Substitutions at the interface of an antibody Fv and a DUF2171 protein

The Fv covered a patch of strands and neighbouring loops on a DUF2171 domain-containing protein from Pseudomonadota. The strands presented a mix of charged side chains, histidine and valine, while a long loop offered lysine, asparagine, proline and glycines. All structures and outcomes here reflect a computational model's view of the interface, and none was measured in a lab.

Target sequence: MVDKSEIKEHAEVVDNNGNIVGVVDHLEGDHEIKLAKNAPESGGQHHLIPISWVDRIEENQVVLSKSISEVEQNWKAI

Starting Fv: VH: QVQLQQSGAELMKPGASVKISCKATGYTSARYGFEWVKQRPGHGLEWIGEIFAVNGKAHYNEKFKGKATFTADKSSNTAYMQLSSLTSEDSAVYYCAREKDIATGAFAYWGQGTSVTVSS VL: DIKMTQSPSSMYASLGERVTITCKASQDVSNDLNWFQQKPGKSPKTLIYRADNLEDGVPSRFSGSGSGQDYSLTISSLEYEDMGIYYCLQNYGSTDTFGSGTKLEIK

A model of the two together, with the target as the first chain:
């Protein structure tokens, strides 16, 4: 699992093909990343994704091991 | 340094429509949203909604659906709010605002406000 | 919608006094709570974001605290320039909602 300290606020979050999924709001204490409500990809809602979906960090980009379709089917809207 | 410049005051008749603009300068990205806020004397602040110029997507406070319609022009980094079927309850100062960073939700930059007065 | 109950609605305080304004949310807003100041004839100005982060350029006498449903803005030593109306805002839900405001006047 990627170290929580490597995940930075405002970082772009991308799927396994480089498609933008959202932007990091902050870490939510149960090993989750809260994605910003006010990003253009967010549909007007915060979403939670598990840190376990993070494959790697590249140039302050959070790269997920899943496709955007898989993310959108399984992320939790707040 | 981000600045938000709104269009000028409007004196309107009931039943008319008005369109307010908000131009962002010092802005390097269309990915930041424009937020719209209403302030009536004695009624505090109400969030109307937001629009993103990058993709044209808008999200509205349910109370304002049918009253407010947002559009944006990506190339000029300008957002617009149209208010339809005006009544005296629409008389207010309308602000546009923008977050400092996408993730914070803090409205760090505010336009100067646009006064709309609907005559009876 | 998440309702914000702000108190007091108005208050008078003396220079140098410690002032506390509170907002209670109708549900847990997970520190997605901001504080604004509005002086007469001016646009609102952000003071605090995400419950306890001081916005750049805001005097250190301002602070925010709280969690869950209960949040406070504190001015440690009131200055004359602090007169105005203070609002909280939650941006946790899909609809942002403001508190009703607190008018702060100096006696």
């Amino acid at each position: 699992m990627v170290d929580k300290s490597e995940i930075k606020e405002h970082a772009e979050v991308v799927d396994n093909n480089g498609n933008i999924v959202g932007v990091v709001d902050h870490l939510e204490g149960d090993h989750e990343i809260k994605l910003a409500k006010n990003a253009p990809e967010s549909g007007g809602q915060h979403h939670l994704i598990p840190i376990s979906w993070v494959d790697r960090i590249e140039e302050n980009q959070v790269v997920l091991s899943k496709s955007i379709s898989e993310v959108e089917q399984n992320w939790k809207a707040i | 340094q981000v600045q938000l410049q709104q269009s000028g005051a409007e004196l309107m008749k009931p039943g008319a429509s008005v369109k307010i603009s908000c131009k962002a300068t010092g802005y390097t990205s269309a990915r930041y949203g424009f937020e719209w806020v209403k302030q009536r004397p004695g009624h505090g602040l109400e969030w109307i909604g937001e629009i993103f110029a990058v993709n044209g997507k808008a999200h509205y406070n349910e109370k304002f659906k049918g009253k407010a319609t947002f559009t944006a022009d990506k190339s000029s980094n300008t957002a617009y709010m149209q208010l339809s079927s005006l009544t005296s309850e629409d008389s207010a100062v309308y602000y546009c605002a923008r977050e400092k960073d996408i993730a914070t939700g803090a409205f760090a930059y505010w336009g100067q406000g646009t006064s709309v007065t609907v005559s009876s | 919608d998440i309702k914000m109950t702000q108190s007091p609605s108005s208050m008078y305080a003396s220079l140098g006094e410690r002032v506390t304004i509170t907002c209670k949310a109708s549900q847990d807003v997970s520190n997605d709570l901001n504080w604004f100041q509005q002086k007469p004839g001016k646009s609102p100005k952000t003071l605090i974001y995400r419950a306890d982060n001081l916005e750049d350029g805001v005097p250190s006498r301002f602070s925010g605290s709280g969690s869950g449903q209960d949040y406070s803005l504190t001015i440690s030593s009131l200055e004359y320039e602090d007169m105005g109306i203070y609002y909280c805002l939650q941006n946790y839900g899909s609809t942002d909602t403001f508190g009703s405001g607190t008018k702060l006047e100096i006696k």

H: and L: mark the binder's heavy and light chains, each numbered sequentially, and residues without a prefix belong to the target. Each mutant was made from and compared with the baseline, meaning the best design up to that point.

L:S94I left the Fv about as good a binder in the prediction. The serine in CDR-L3 had only grazed K37, G44 and Q45, whereas isoleucine rested against Q45. That extra packing brought no clear benefit, so serine stayed.

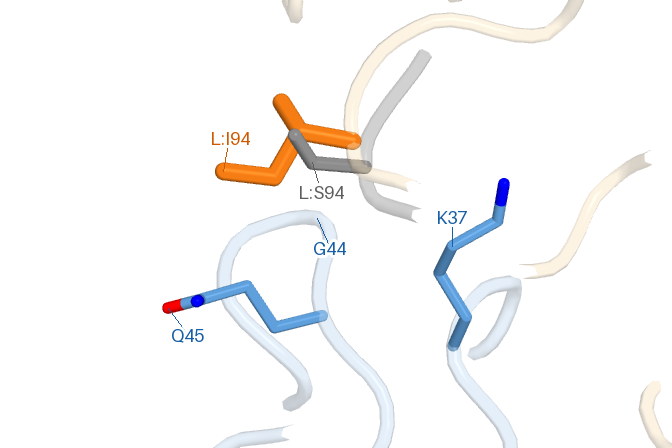
L:S94I beside K37, G44 and Q45, with the old side chain gray, the new one orange and target residues blue. Here and below, any dashes link polar atoms that lie close in one sampled model; some don't hold up in repeat predictions, and the text doesn't count them.

The model estimated that H:F52T/L:R50L/L:G93W greatly diminished binding. H:F52 had covered N38, A39 and P40, L:R50 had formed salt bridges with E9 and D25, and the L:G93 backbone had hydrogen-bonded to K37. The mutant could not be placed reliably, so lost packing, lost charge pairing and crowding by tryptophan were all possible causes.

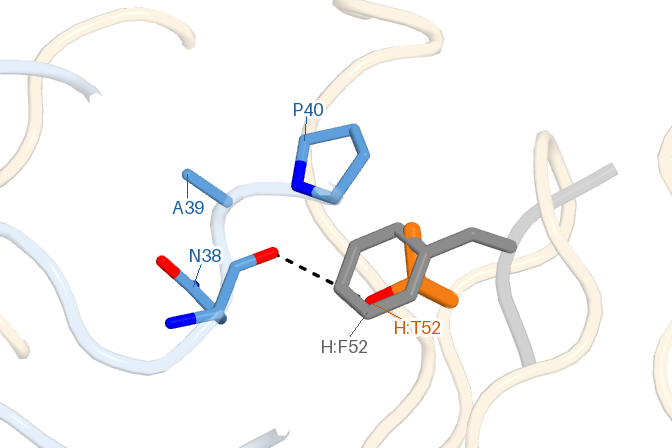
H:F52T with N38, A39 and P40.

Introducing H:F52M/H:D101E lowered the predicted affinity. Methionine still touched N38 and P40 but missed A39, while glutamate added a hydrogen bond to the existing contact with H10. H:E50 lost its bond to N38, and the backbone bond to H46 passed from L:Y92 to L:N91. A flexible methionine may have supported the loop less well than a flat ring.

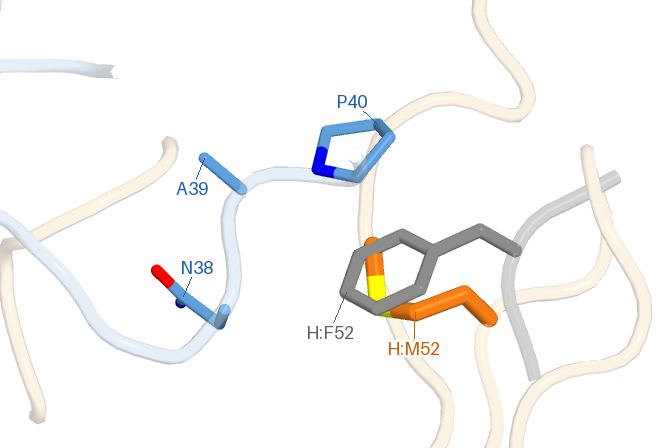
H:F52M against N38, A39 and P40.

In the H:V54I/H:K57R/L:S30D mutant, predicted recognition of the target improved, and it became the baseline. Isoleucine kept valine's contact with P40, and arginine, like the lysine before it, stayed at the fringe. L:D30 exchanged serine's hydrogen bond to E28 for a salt bridge with K34, though it sat near the like charge of E28. Elsewhere H:D101 gained a hydrogen bond to H10, H:A103 left D25, and L:R50 lost its salt bridges and approached the positive K34. The new bonds plausibly outweighed those costs, but no substitution was tested alone.

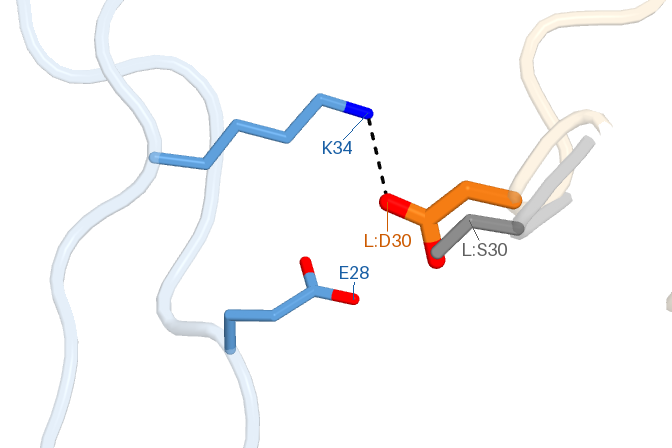
L:S30D near E28 and K34.

H:E99V made the Fv a stronger predicted binder and was carried forward. The CDR-H3 glutamate had lain against N38 and hydrogen-bonded to it, whereas valine hardly reached it. L:R50 also regained its salt bridge with D25. Burying a carboxylate means stripping away its water, and with H:E35 and H:E50 also available to N38, this one may have cost more than its bond returned.

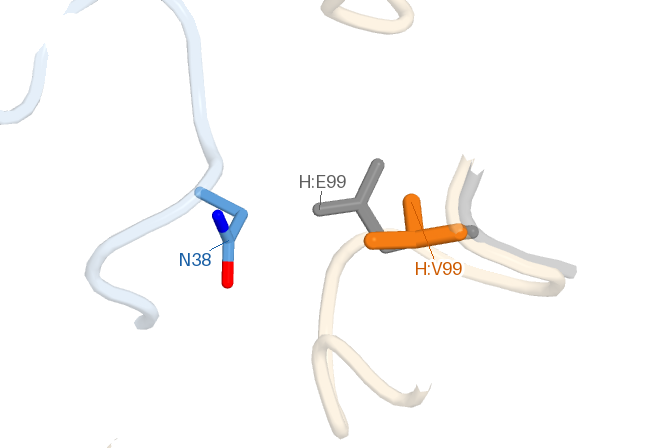
H:E99V next to N38.

By the model's estimate, H:R31M/H:F52I/H:A103Y sharply reduced binding. H:R31 had leaned on I20 and P40 and paired with E41, H:F52 had covered the loop, and H:A103 had touched H10. No dependable complex emerged. Losing the charge, losing the ring or putting tyrosine in an alanine's space could each have contributed.

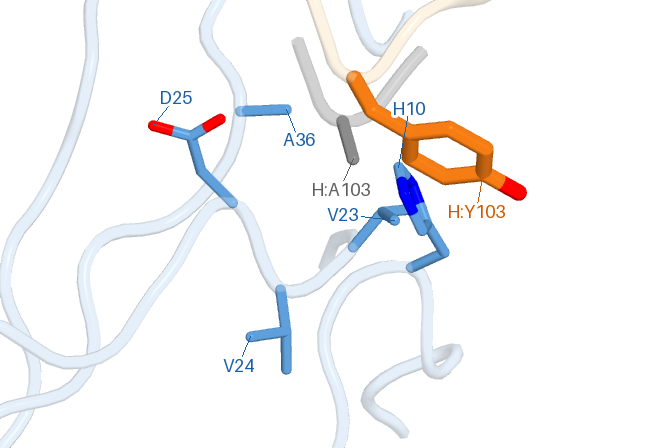
H:A103Y among H10, V23, V24, D25 and A36.

Introducing H:H59L/L:R50L/L:Y92F cut the computed affinity steeply. H:L59 kept histidine's contact with G43 but not G44, and L:L50 gave up arginine's salt bridge to D25 and hydrogen bond to H26. L:F92 still met I78 but lost the backbone bond to H46, which bonded to L:D32 instead. H:E35 also let go of N38. The combined loss of polar contacts was a likely cause.

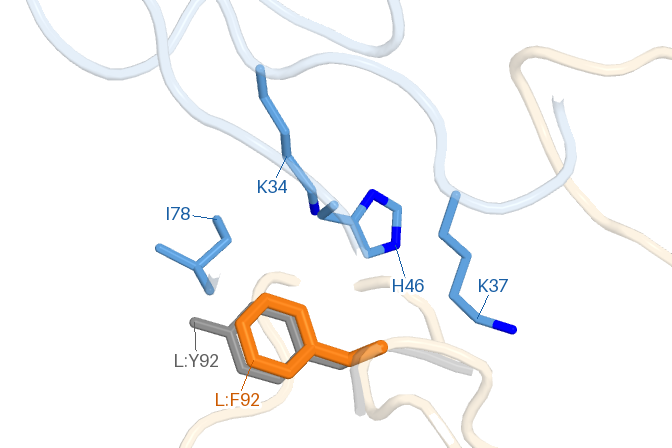
L:Y92F with K34, K37, H46 and I78.

In the H:R31Y/L:D30F/L:Y92L mutant, modelled recognition was poorer than in the baseline. Tyrosine lay against P40 and E41 but lost I20 and replaced the E41 salt bridge with a hydrogen bond. Phenylalanine dropped the K34 salt bridge and merely brushed E28. Since L:L92 preserved the contacts with H46 and I78, the missing charge pairs seemed the likelier explanation.

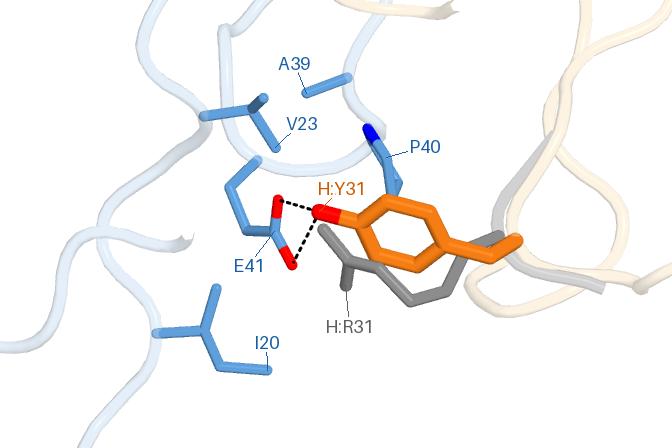
H:R31Y beside I20, V23, A39, P40 and E41.

H:D101E/H:F107I yielded a stronger binder in the model, and both joined the baseline. Glutamate hydrogen-bonded to H10 just as aspartate had, and neither residue at H:107 held a steady contact with the target, so the contacts did not explain the gain. The result did hint that H:F52M had been the liability in its earlier pairing with H:D101E.

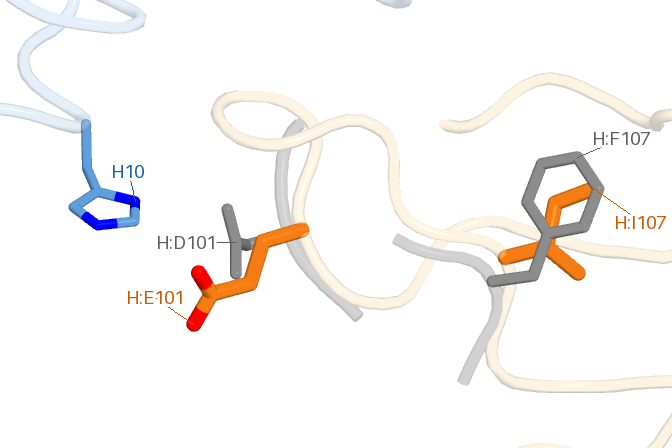
H:D101E/H:F107I with the target's H10.

The model estimated that H:F52Q/H:I54T/H:G105R weakened binding severely, and it found no convincing arrangement for the complex. H:F52 and H:I54 had both pressed on P40, while H:G105 had skimmed N38. Polar replacements probably suited the nonpolar proline ring poorly, and arginine may not have fitted where glycine had been.

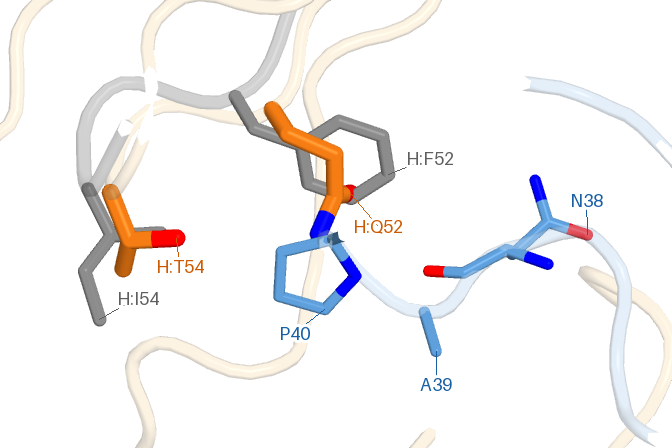
H:F52Q/H:I54T laid onto the earlier design's pose, with N38, A39 and P40.

Introducing H:H59N/L:S94D lowered the expected affinity a great deal. Histidine had lain along G43 and G44 and bonded to the G44 backbone, whereas L:S94 had made only glancing contacts. The mutant's position was too uncertain to read. Losing the histidine was a plausible cause, although tolerance of isoleucine at L:94 said little about a negative charge there.

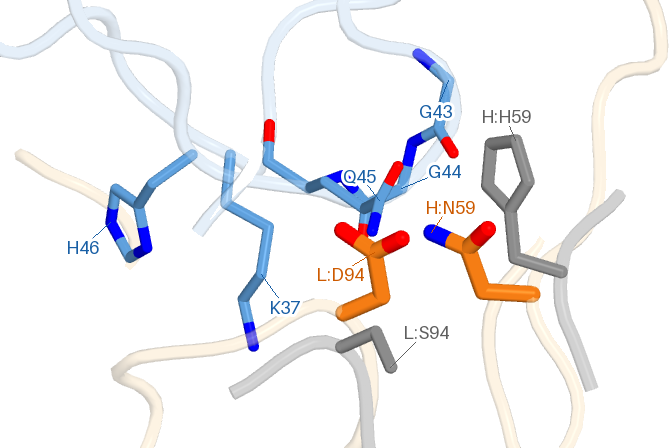
H:H59N/L:S94D laid onto the earlier design's pose, with K37 and G43 through H46.

For H:A103Q/L:R50Y/L:Y92K, predicted recognition fell below the baseline's. Glutamine kept the H10 contact and reached D25, bonding to its backbone, and L:Y50 settled against H26, which arginine had by then only grazed. L:K92, however, lost tyrosine's packing on K34 and I78 and its backbone bond to H46. That loss, with a positive charge brought near the target's lysines, may have outweighed the additions.

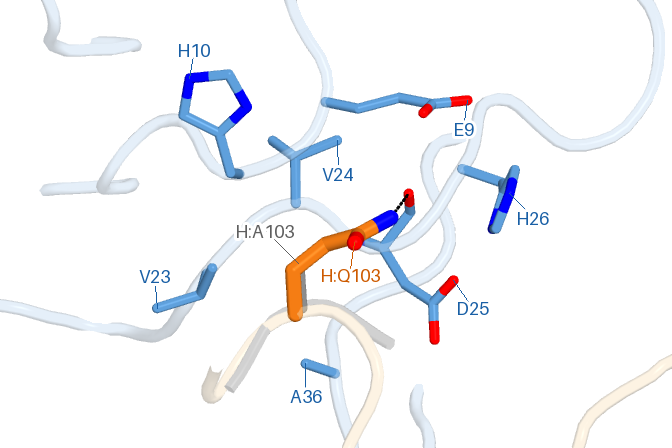
H:A103Q among E9, H10, V23 through H26, and A36.

H:I102E/H:A103R/H:G105T left a far weaker predicted binder. Isoleucine's packing on V23 and A39 gave way to a backbone bond to H10. H:R103 added a backbone bond to the H10 contact alanine had made, and H:T105 remained marginal. Although L:N91 gained a bond to H46, H:R31 lost I20, and H:E50 and H:H59 lost their bonds to N38 and G44. A charge facing a hydrophobic patch may have helped unsettle the wider interface.

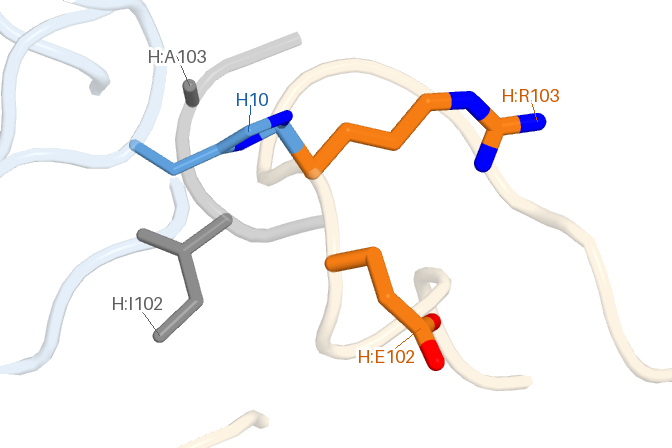
H:I102E/H:A103R near H10, with the old binder laid onto the new pose.

According to the model, H:R31Y/H:E35K/L:D96R greatly diminished binding. Tyrosine again traded the E41 salt bridge for a hydrogen bond, and H:K35 lost glutamate's bond to N38. L:R96 bonded to N38 but put a positive charge beside K37, aspartate's former partner. New contacts from L:D32 to K37 and H:I102 to N38 appeared, while H:E50 lost its N38 bond and H:H59 left G44. Reversing the charges around K37 and N38 probably disturbed how the loop sat.

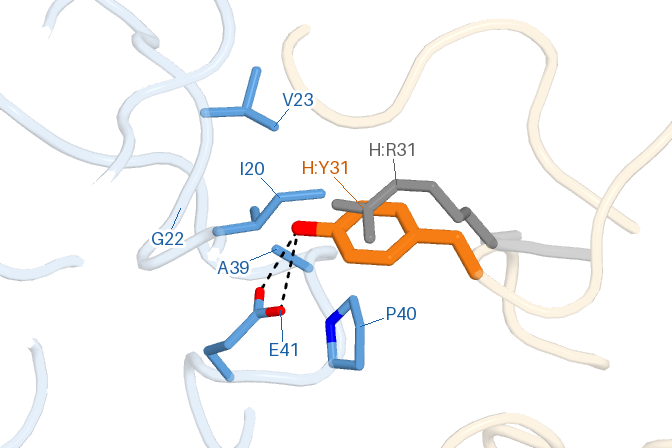
H:R31Y with I20, G22, V23 and A39 through E41.

Introducing L:G93A kept the predicted affinity about the same, and glycine was retained. The hydrogen bond to K37 came from the binder's backbone and survived the added methyl group, which apparently neither helped nor interfered.

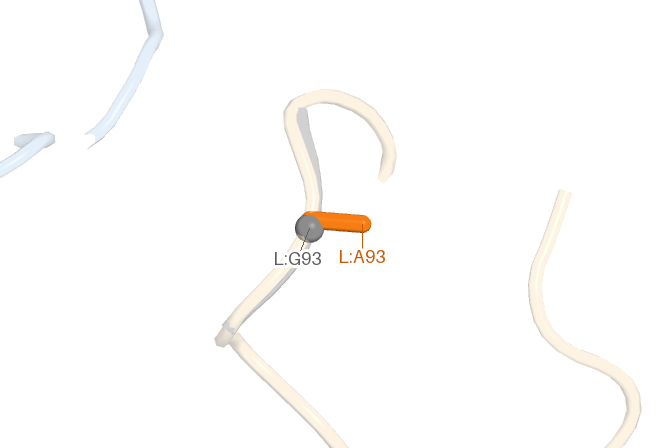
L:G93A, with no target residue close enough to be drawn.

In the H:E50W mutant, computed recognition was far poorer than in the baseline. Tryptophan abandoned glutamate's hydrogen bond to N38 and lay on G43 and G44. H:H59 lost its G43 contact and G44 bond, and H:R31 slipped off I20. This lone substitution apparently both removed a partner for N38 and crowded a useful neighbour.

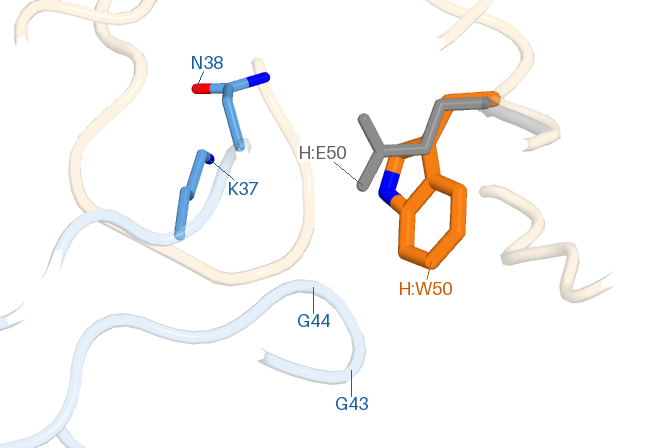
H:E50W beside K37, N38, G43 and G44.

H:N55W/H:T104S made the Fv a much weaker binder in the prediction, with no trustworthy binding geometry. Asparagine had hydrogen-bonded to the P40 backbone, whereas threonine had scarcely touched H10. The bulky tryptophan was the more likely cause, though the substitutions were not separated.

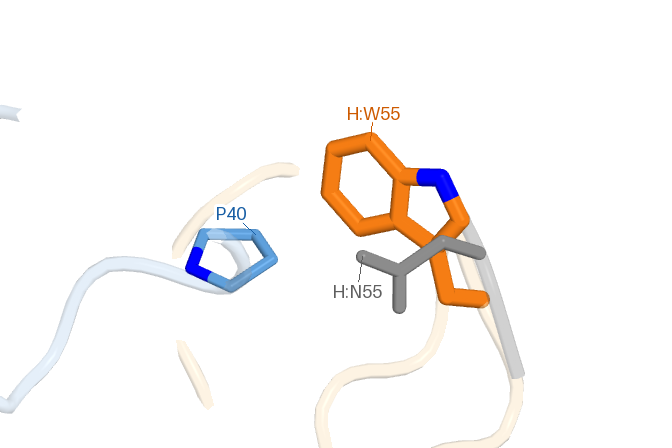
H:N55W next to P40.

The best design overall carried H:V54I/H:K57R/H:E99V/H:D101E/H:F107I/L:S30D. It was predicted to bind far better than the starting Fv, and its interface was modelled with confidence.

Final Fv: VH: QVQLQQSGAELMKPGASVKISCKATGYTSARYGFEWVKQRPGHGLEWIGEIFAINGRAHYNEKFKGKATFTADKSSNTAYMQLSSLTSEDSAVYYCARVKEIATGAIAYWGQGTSVTVSS VL: DIKMTQSPSSMYASLGERVTITCKASQDVDNDLNWFQQKPGKSPKTLIYRADNLEDGVPSRFSGSGSGQDYSLTISSLEYEDMGIYYCLQNYGSTDTFGSGTKLEIK

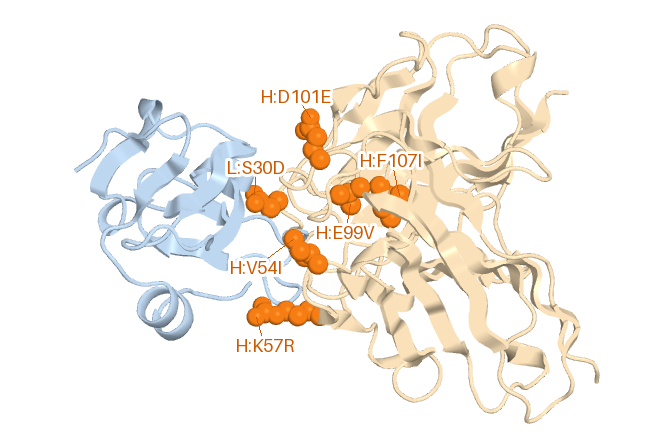
The final complex, with the target pale blue, the binder pale orange and side chains that differ from the start shown as orange spheres.

The predictions favored a binder that held the target's loop from K37 to H46 with both nonpolar packing and polar bonds. For packing, that meant an aromatic ring at H:52 over N38, A39 and P40, a branched hydrophobic residue at H:54 against P40, isoleucine at H:102 on V23 and A39, and tyrosine at L:92 on K34 and I78. H:N55 and H:H59 bonded to the loop's backbone, H:E35 and H:E50 to N38, and H:E101 to H10 on a neighbouring strand. Charges were matched by H:R31 at E41, L:D96 at K37, and L:D30 and L:D32 at K34.

Single substitutions gave the clearest guidance: the model preferred valine to glutamate at H:99, strongly preferred glutamate to tryptophan at H:50, and was indifferent to alanine at L:93 or isoleucine at L:94. The rest came from combined substitutions and was less certain. On that evidence, the predictions argued against replacing the H:52 ring or the H:59 histidine, adding bulk at H:55, putting a charge at H:102 or L:92, and removing or reversing the charges that faced K34, K37 and E41.